# Refining a minibinder against a plant aldolase

The target is 4-hydroxy-4-methyl-2-oxoglutarate aldolase from land plants (Embryophyta).

Target sequence: MSLLTCDVCDAHEEQLTSGDLQVLTPGTLQAFGQKRIFSGRVVTVKVFEDNVLVRSTLEEPGNGRILVVEGGGSLRTALVGGNVAKLAETNGWAGLVIFGCVRDVDEINECAVGVRALAPCPVKSKKNGVGEKNVVVTFLGATIRPGDFCWVDNDGILVSTSVAPSNL

Starting design: DIAELKALLNALLELEQALKAVVDEMAKKVGGNKEERKRLVKIASVPFSFLNRAIREVEERIEEERQ

Predicted complex (target, then binder):
Amino acid sequence: MSLLTCDVCDAHEEQLTSGDLQVLTPGTLQAFGQKRIFSGRVVTVKVFEDNVLVRSTLEEPGNGRILVVEGGGSLRTALVGGNVAKLAETNGWAGLVIFGCVRDVDEINECAVGVRALAPCPVKSKKNGVGEKNVVVTFLGATIRPGDFCWVDNDGILVSTSVAPSNL
Amino acid sequence: DIAELKALLNALLELEQALKAVVDEMAKKVGGNKEERKRLVKIASVPFSFLNRAIREVEERIEEERQ
């Protein structure tokens, strides 16, 4: 089995205490997509009920990175559907962590990416192109910066700015 | 030049992916032994810390060029 969040936590007890290794609030995000275990450097977007910036970011080469979407926690519309999840797979993204909703769950579950989101919602988001990319975002008890490292598995989601799993 | 710095960043990210893949294969060979998995995380931290420093430096330079 791959390197897991429990392994990271067990090796970094001091960083958990200091807050350098952060744990997203458990039990809030549901799993979608074929990959339940994924990790990578973080790219951030902040949007509200508008997915243009989410899609345009995933059109870039992913290089095994994770797109963290601060979507305001809206349960009214979905920011990611089947086509956007397929785009992430095609362009080499490890996965998505979404403070917001997804749609086309059956299509997403056919993609070789990891997706964490609040809930399914069948309603499309707007296409006005508003939002911010590469900004600091805060949700679920964590402050997440562009370039942070993120680990996701069945036990939880970790984020750290210091990234190195430990000191020399 | 921002474009050259971005190319360097992409190369470092590819190296990080490759290193992560090797570490994941090592973790599979270790299996469920928690002490051995903890040792693996600590061993892997050395090359990852060098990559982290390099990646952060390039990111900082890109941000400086935007200002």

This 67-residue minibinder lays two helices against the target. Along the first, L13 and Q17 rest on the target loop from N63 to R65, E16 pairs with target R41, and K20 hydrogen-bonds to the backbone of target S39. V23, A27 and the second helix's V41 gather around target L3. The second helix also forms salt bridges, from R37 to target D7 and from R56 to target D148.

All structures and outcomes here are computed, with no experimental confirmation. Each variant builds on the working design, the best so far. Residues belong to the binder unless labelled as the target's.

## R to I at position 53

With this substitution, the binder is predicted to bind about as tightly as before. Neither side chain makes lasting contact with the target, which may be why losing the charge matters little. R53 stays.

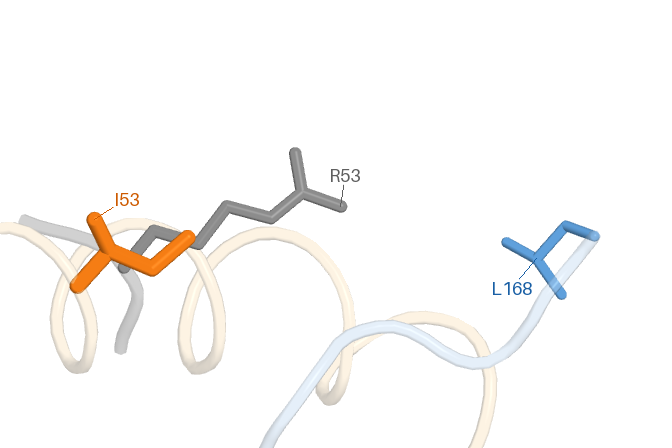
R to I at position 53 with target L168, showing the old side chain in gray, the new in orange and the target residue in blue. Only one of the repeated predictions is pictured each time, with dashes for its possible hydrogen bonds; a bond that most other predictions lack is treated as absent in the text.

## K to T at position 20 and A to V at position 27

For predicted binding, this pair is severely detrimental and is dropped. Beforehand, K20 reaches target S39 and F149, while A27 touches target L3. Threonine may be too short, or valine awkward, but the variant cannot be placed reliably and neither substitution can be singled out.

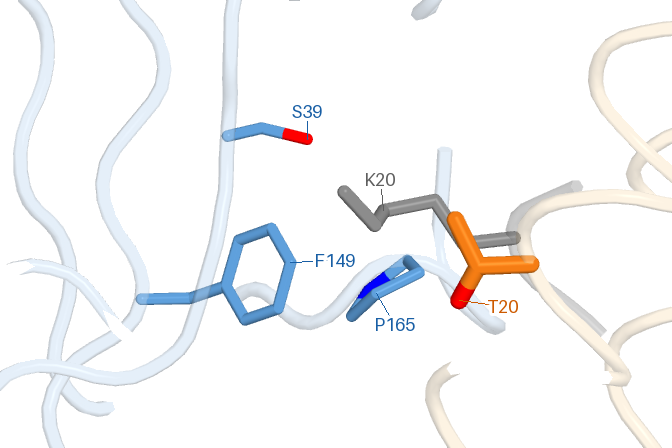
K to T at position 20, with target S39, F149 and P165.

## K to R at position 20

This substitution lowers predicted affinity. Arginine keeps the charge and the contacts with target S39 and F149, and adds target L168, so the contacts leave the loss unexplained. K20 stays.

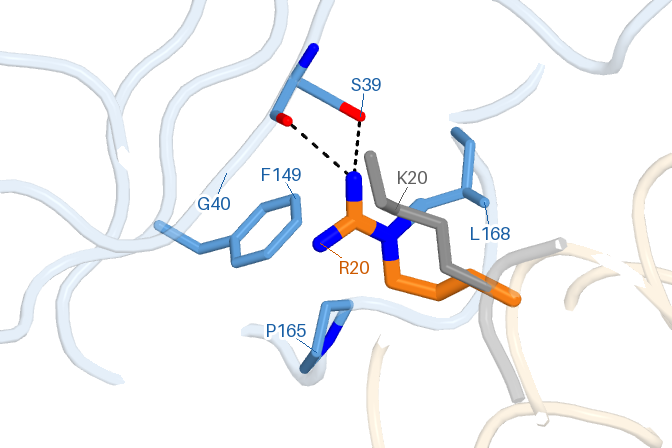
K to R at position 20, with target S39, F149 and L168.

## L to Y at position 13

Applied to this binder, tyrosine is predicted to be neutral. Like leucine, it lies against target N63 and R65. It also hydrogen-bonds to the latter, while Q17 gains a bond to the backbone of target N63. Extra hydrogen bonds need not help, since polar groups give up water to form them. L13 stays.

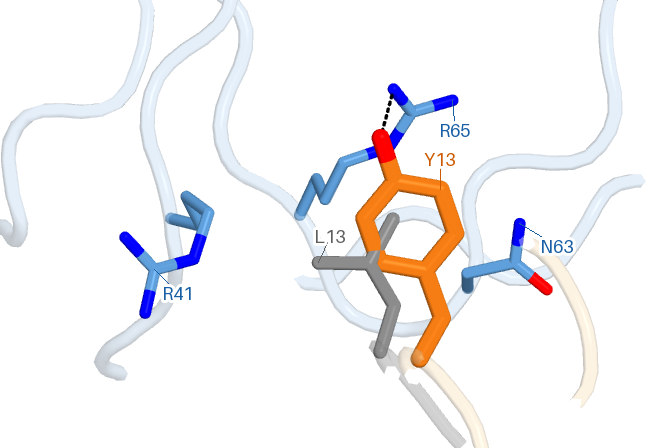
L to Y at position 13, with target R41, N63 and R65.

## K to I at position 38 and R to L at position 53

Modelled binding strength is higher than for the working design. I38 keeps lysine's contacts with target D10 and A11 and adds target D7, while position 53 still has no stable partner. Elsewhere, K34 pairs with target D10, S45 hydrogen-bonds to target H12, and D24 shifts to target M1, though contacts with target S2 are lost.

Isoleucine may fit this target helix more snugly, but neither substitution is tested alone. Both enter the working design.

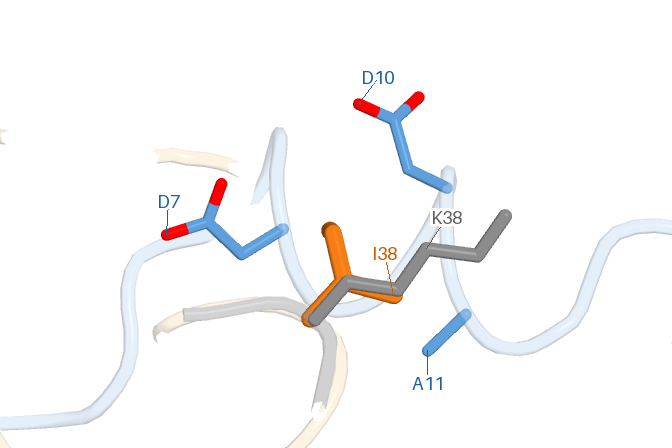
K to I at position 38, with target D7, D10 and A11.

## L to P at position 13 and V to T at position 23

This variant's predicted binding falls far short of the working design's, and it is discarded. No trustworthy arrangement emerges. Proline could distort the helix where L13 meets target N63 and R65, while threonine puts a polar group where V23 meets hydrophobic target L3. Either could contribute.

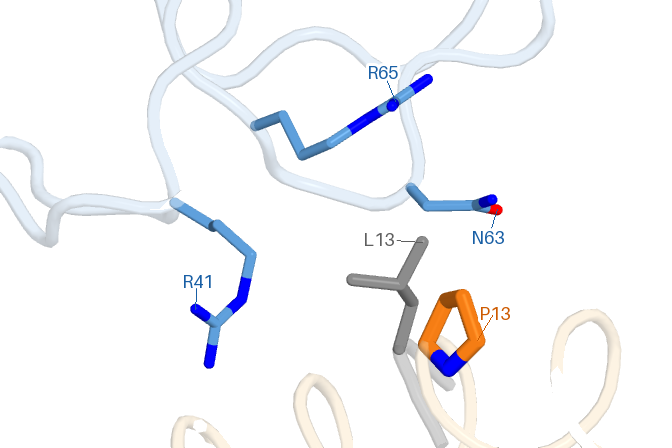
L to P at position 13, with target R41, N63 and R65.

## E to K at position 16 and D to G at position 24

With these substitutions, the binder is expected to bind far less tightly, and its placement becomes uncertain. Lysine reverses the charge that pairs with target R41. Glycine removes a side chain touching target M1 and may loosen the helix. Their effects cannot be separated, and neither is kept.

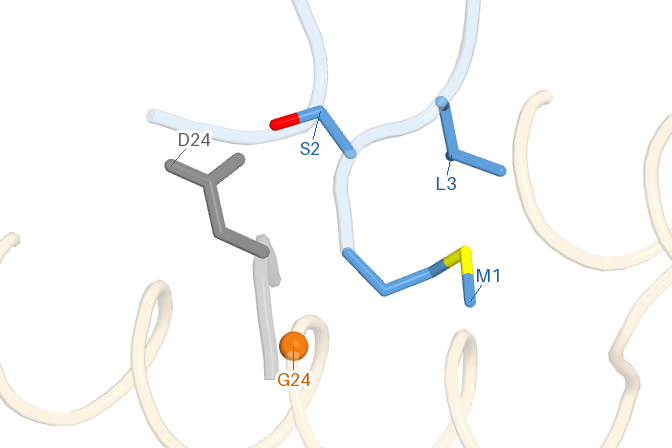
D to G at position 24, with target M1, S2 and L3.

## Q to T at position 17 and K to A at position 34

As far as computed binding goes, this pair is detrimental. T17 trades glutamine's packing against target N63 and G64 for a hydrogen bond to that loop's backbone, and A34 gives up the salt bridge to target D10. Either shortened side chain could account for the decline, and both originals stay.

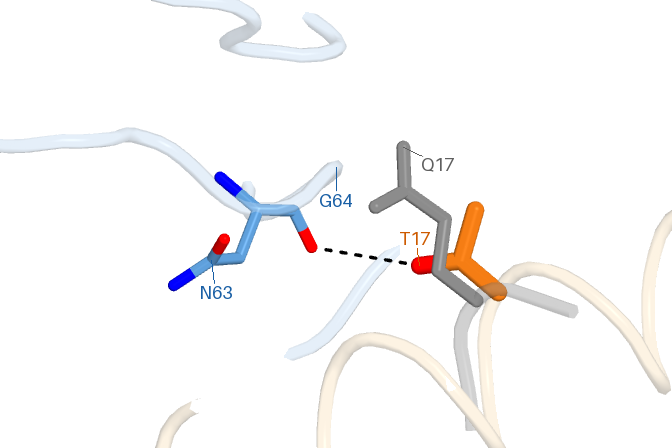
Q to T at position 17, with target N63 and G64.

## V to A at position 41

Here alanine lowers predicted affinity. Valine spans target L3, D7 and A11, whereas alanine reaches only the first. Hydrogen bonds from K20 to target G64 and from S45 to target H12 also disappear, so the cost may depend on the surrounding interface as well as local packing. V41 stays.

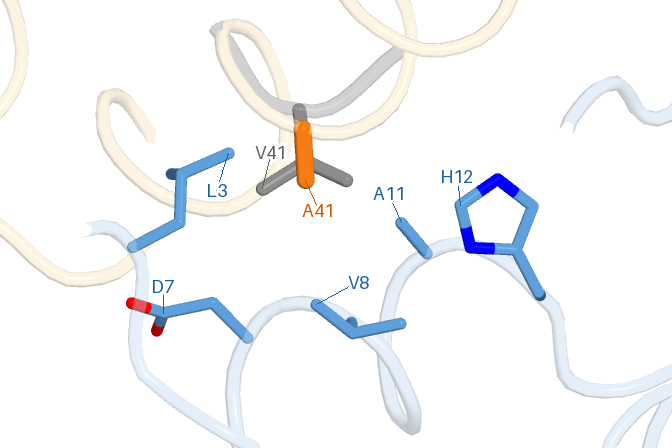
V to A at position 41, with target L3, D7 and A11.

## A to F at position 27 and V to H at position 41

Together, these substitutions are predicted to harm binding. F27 presses against target S2 and L3, where alanine only grazes the surface. H41 keeps target L3 but exchanges target D7 and A11 for target H12 and S166. Meanwhile V23 loses target L3, suggesting that the added bulk displaces a neighbour. Neither is kept.

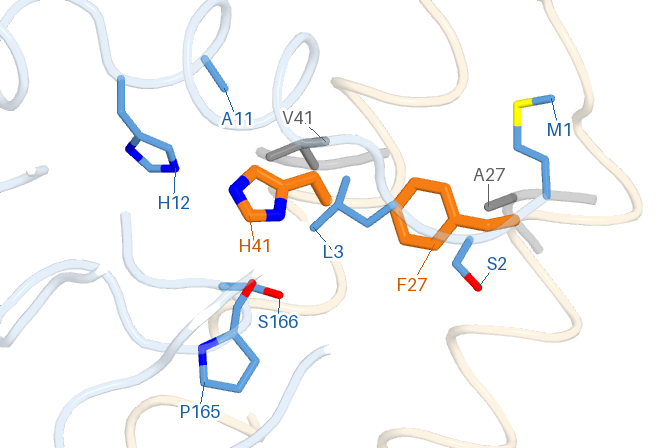
V to H at position 41 and A to F at position 27, with target S2, L3, H12 and S166.

## N to G at position 52

Computed binding strength is far higher than for the working design. Asparagine hydrogen-bonds to target R41, which glycine scarcely brushes. Farther away, A27 settles against target S2 and L3, and R37 regains its bond to the backbone of target S2, while bonds to target G64 and H12 are lost.

Glycine usually destabilizes a helix, but removing this side chain may let the binder seat better. G52 joins I38 and L53 in the working design.

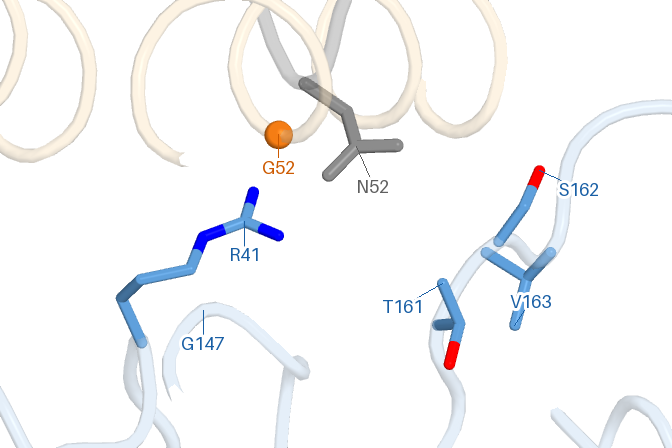
N to G at position 52, with target R41, G147 and V163.

## K to R at position 20 and S to V at position 45

In predicted binding, this variant greatly underperforms the working design and is dropped. R20 keeps the bond to target S39 and adds contacts with target G64 and F149. V45 loses serine's contact with target V163 and only skims target H12, and S49 releases target A164. Arginine alone is unfavorable in the starting design, but its share of this loss is unknown.

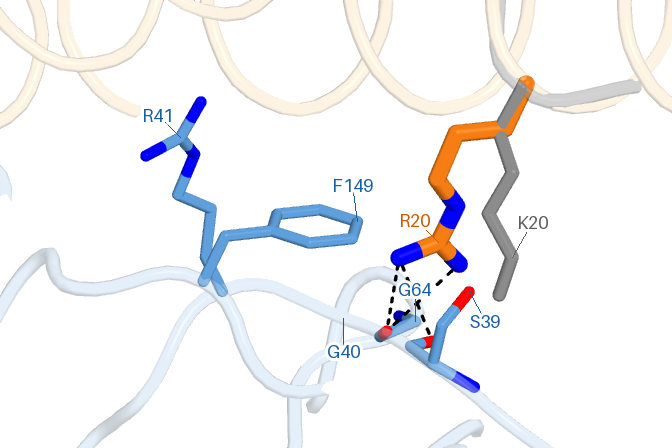
K to R at position 20, with target S39, G64 and F149.

## E to W at position 16

With tryptophan, the binder is predicted to bind much less tightly. The ring lies against target R41 and F149 but cannot reproduce glutamate's salt bridge, and K20 and A27 lose contacts. Although E59 now pairs with target R41, the result suggests that position 16 suits an acid better than a bulky ring. E16 stays.

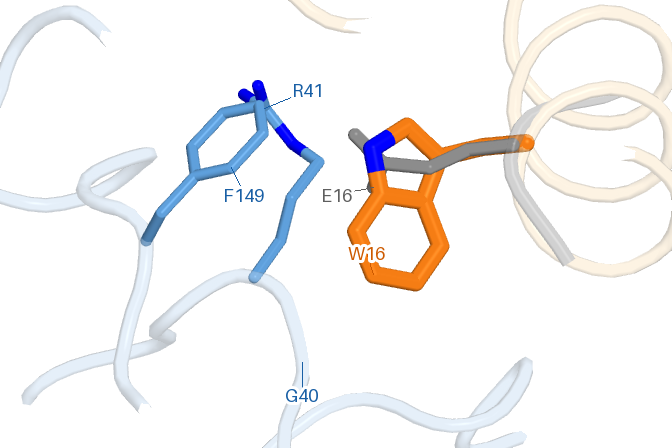
E to W at position 16, with target G40, R41 and F149.

## N to I at position 10

For modelled binding, this substitution is neutral. The hydrogen bond to target N63 vanishes and isoleucine finds no regular partner, while V46 picks up target L168. That bond seems dispensable, but without a gain N10 stays.

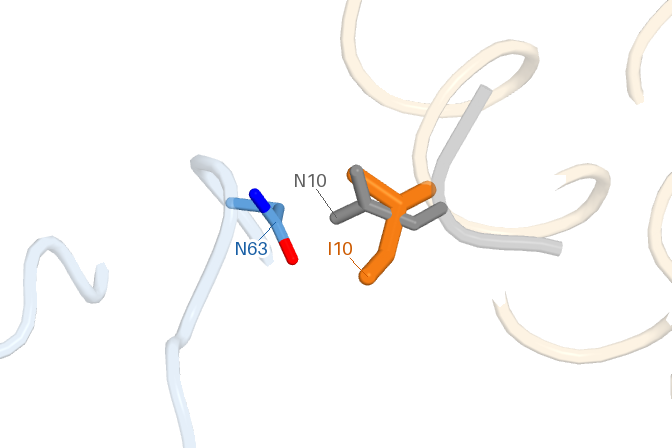
N to I at position 10, with target N63.

## N to Q at position 10 and K to E at position 28

This pair leaves predicted affinity essentially unchanged. Q10 replaces the hydrogen bond to target N63 with a glancing touch. E28 meets target M1 as lysine does, suggesting that this contact depends little on charge. Neither is carried forward.

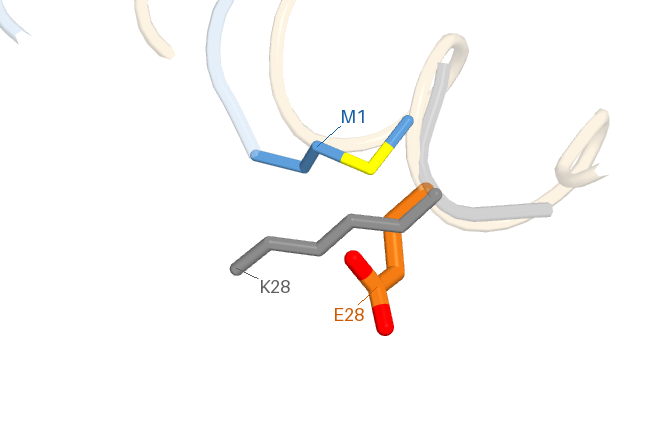
K to E at position 28, with target M1.

## K to L at position 42

Leucine here is predicted to be neutral for binding. Both side chains rest on target A11, whose methyl group is probably served equally well by leucine or by lysine's hydrocarbon stem. K42 stays.

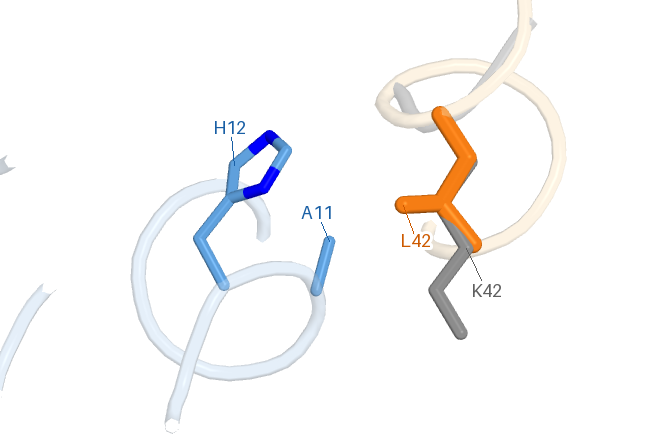
K to L at position 42, with target A11 and H12.

## K to L at position 42 and S to F at position 49

Expected binding strength is about level with the working design. L42 again touches target A11. F49 replaces serine's hydrogen bonds to target S162 and A164 with packing against the former, and V46 gains target L168. The new contacts may offset the lost ones, and neither substitution is adopted.

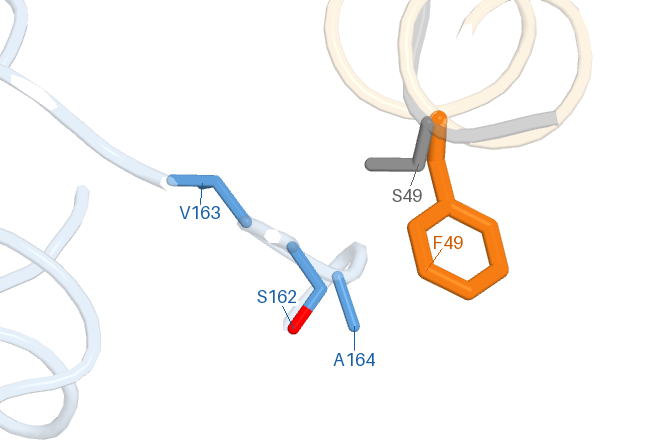
S to F at position 49, with target S162, V163 and A164.

## V to A at position 41, with G52 present

This variant's predicted binding parallels the working design's, so V41 stays. Alanine again keeps target L3 and loses target D7 and A11, now without the earlier penalty. The two backgrounds differ only at position 52, so the seating allowed by glycine may make valine's packing less important.

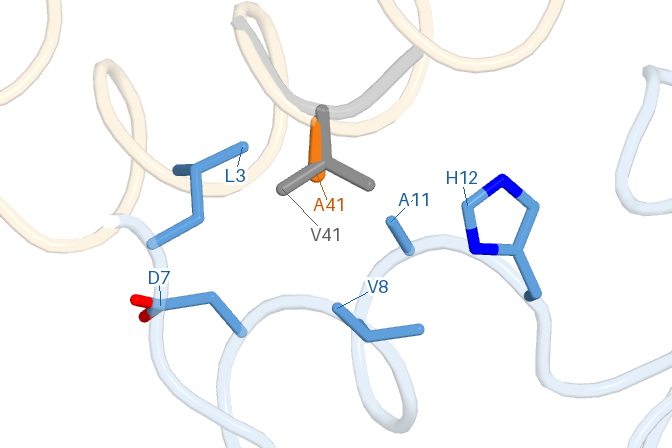
V to A at position 41, with target L3, D7 and A11.

## R to N at position 56

With asparagine, the binder is predicted to hold about as tightly. The salt bridge to target D148 gives way to faint contact with target P146, G147 and S162. Contacts shift elsewhere too, so the bridge is either minor or compensated for. R56 stays.

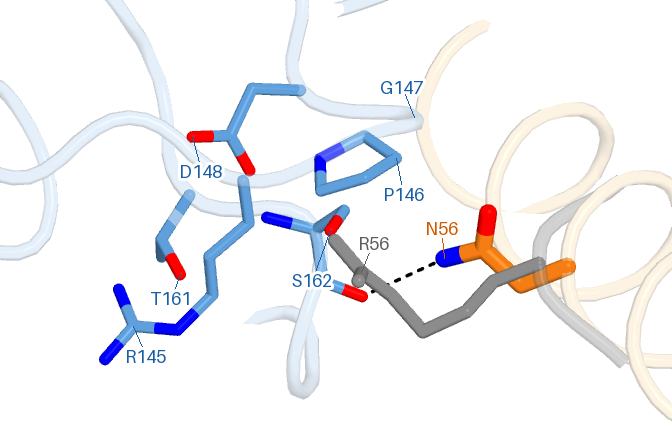
R to N at position 56, with target P146, G147, D148 and S162.

## The final design

The best design carries K to I at position 38, N to G at position 52 and R to L at position 53. It is predicted to bind far better than the starting design, with a confidently modelled interface.

Final sequence: DIAELKALLNALLELEQALKAVVDEMAKKVGGNKEERIRLVKIASVPFSFLGLAIREVEERIEEERQ

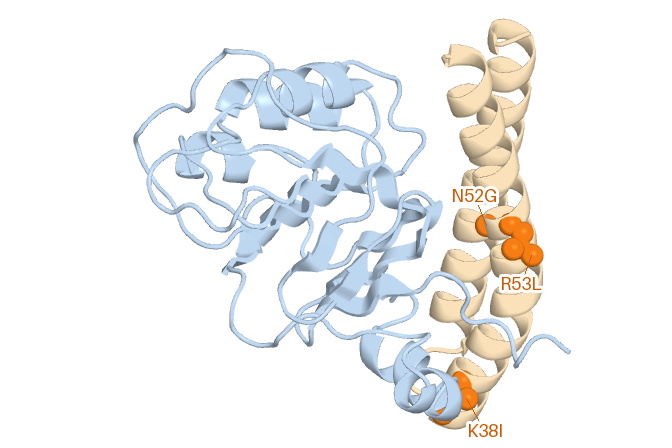
The final complex, with the target in pale blue, the binder in pale orange and side chains that differ from the start as orange spheres.

## What this target wants from a binder

On the first helix, the predictions favor an acid at position 16 facing target R41, and lysine over arginine at position 20 beside target S39. Around target L3, they favor the aliphatic cluster of V23, A27, L40 and V41, with alanine tolerated at 41 once G52 is present.

On the second helix, the favored design offers positive K34 and R37 to target D7 and D10, with hydrophobic I38 alongside, although the benefit of I38 is seen only together with L53. The clearest single gain comes from glycine at 52, near target R41. Positions 10, 28, 42, 49 and 56 accept the replacements tried, and position 13 accepts tyrosine.

The predictions disfavor tryptophan at 16 and arginine at 20, despite the contacts they add. Paired substitutions also suggest caution with proline in the first helix, a positive charge at 16, shortening 17 and 34 together, and crowding target L3 with rings.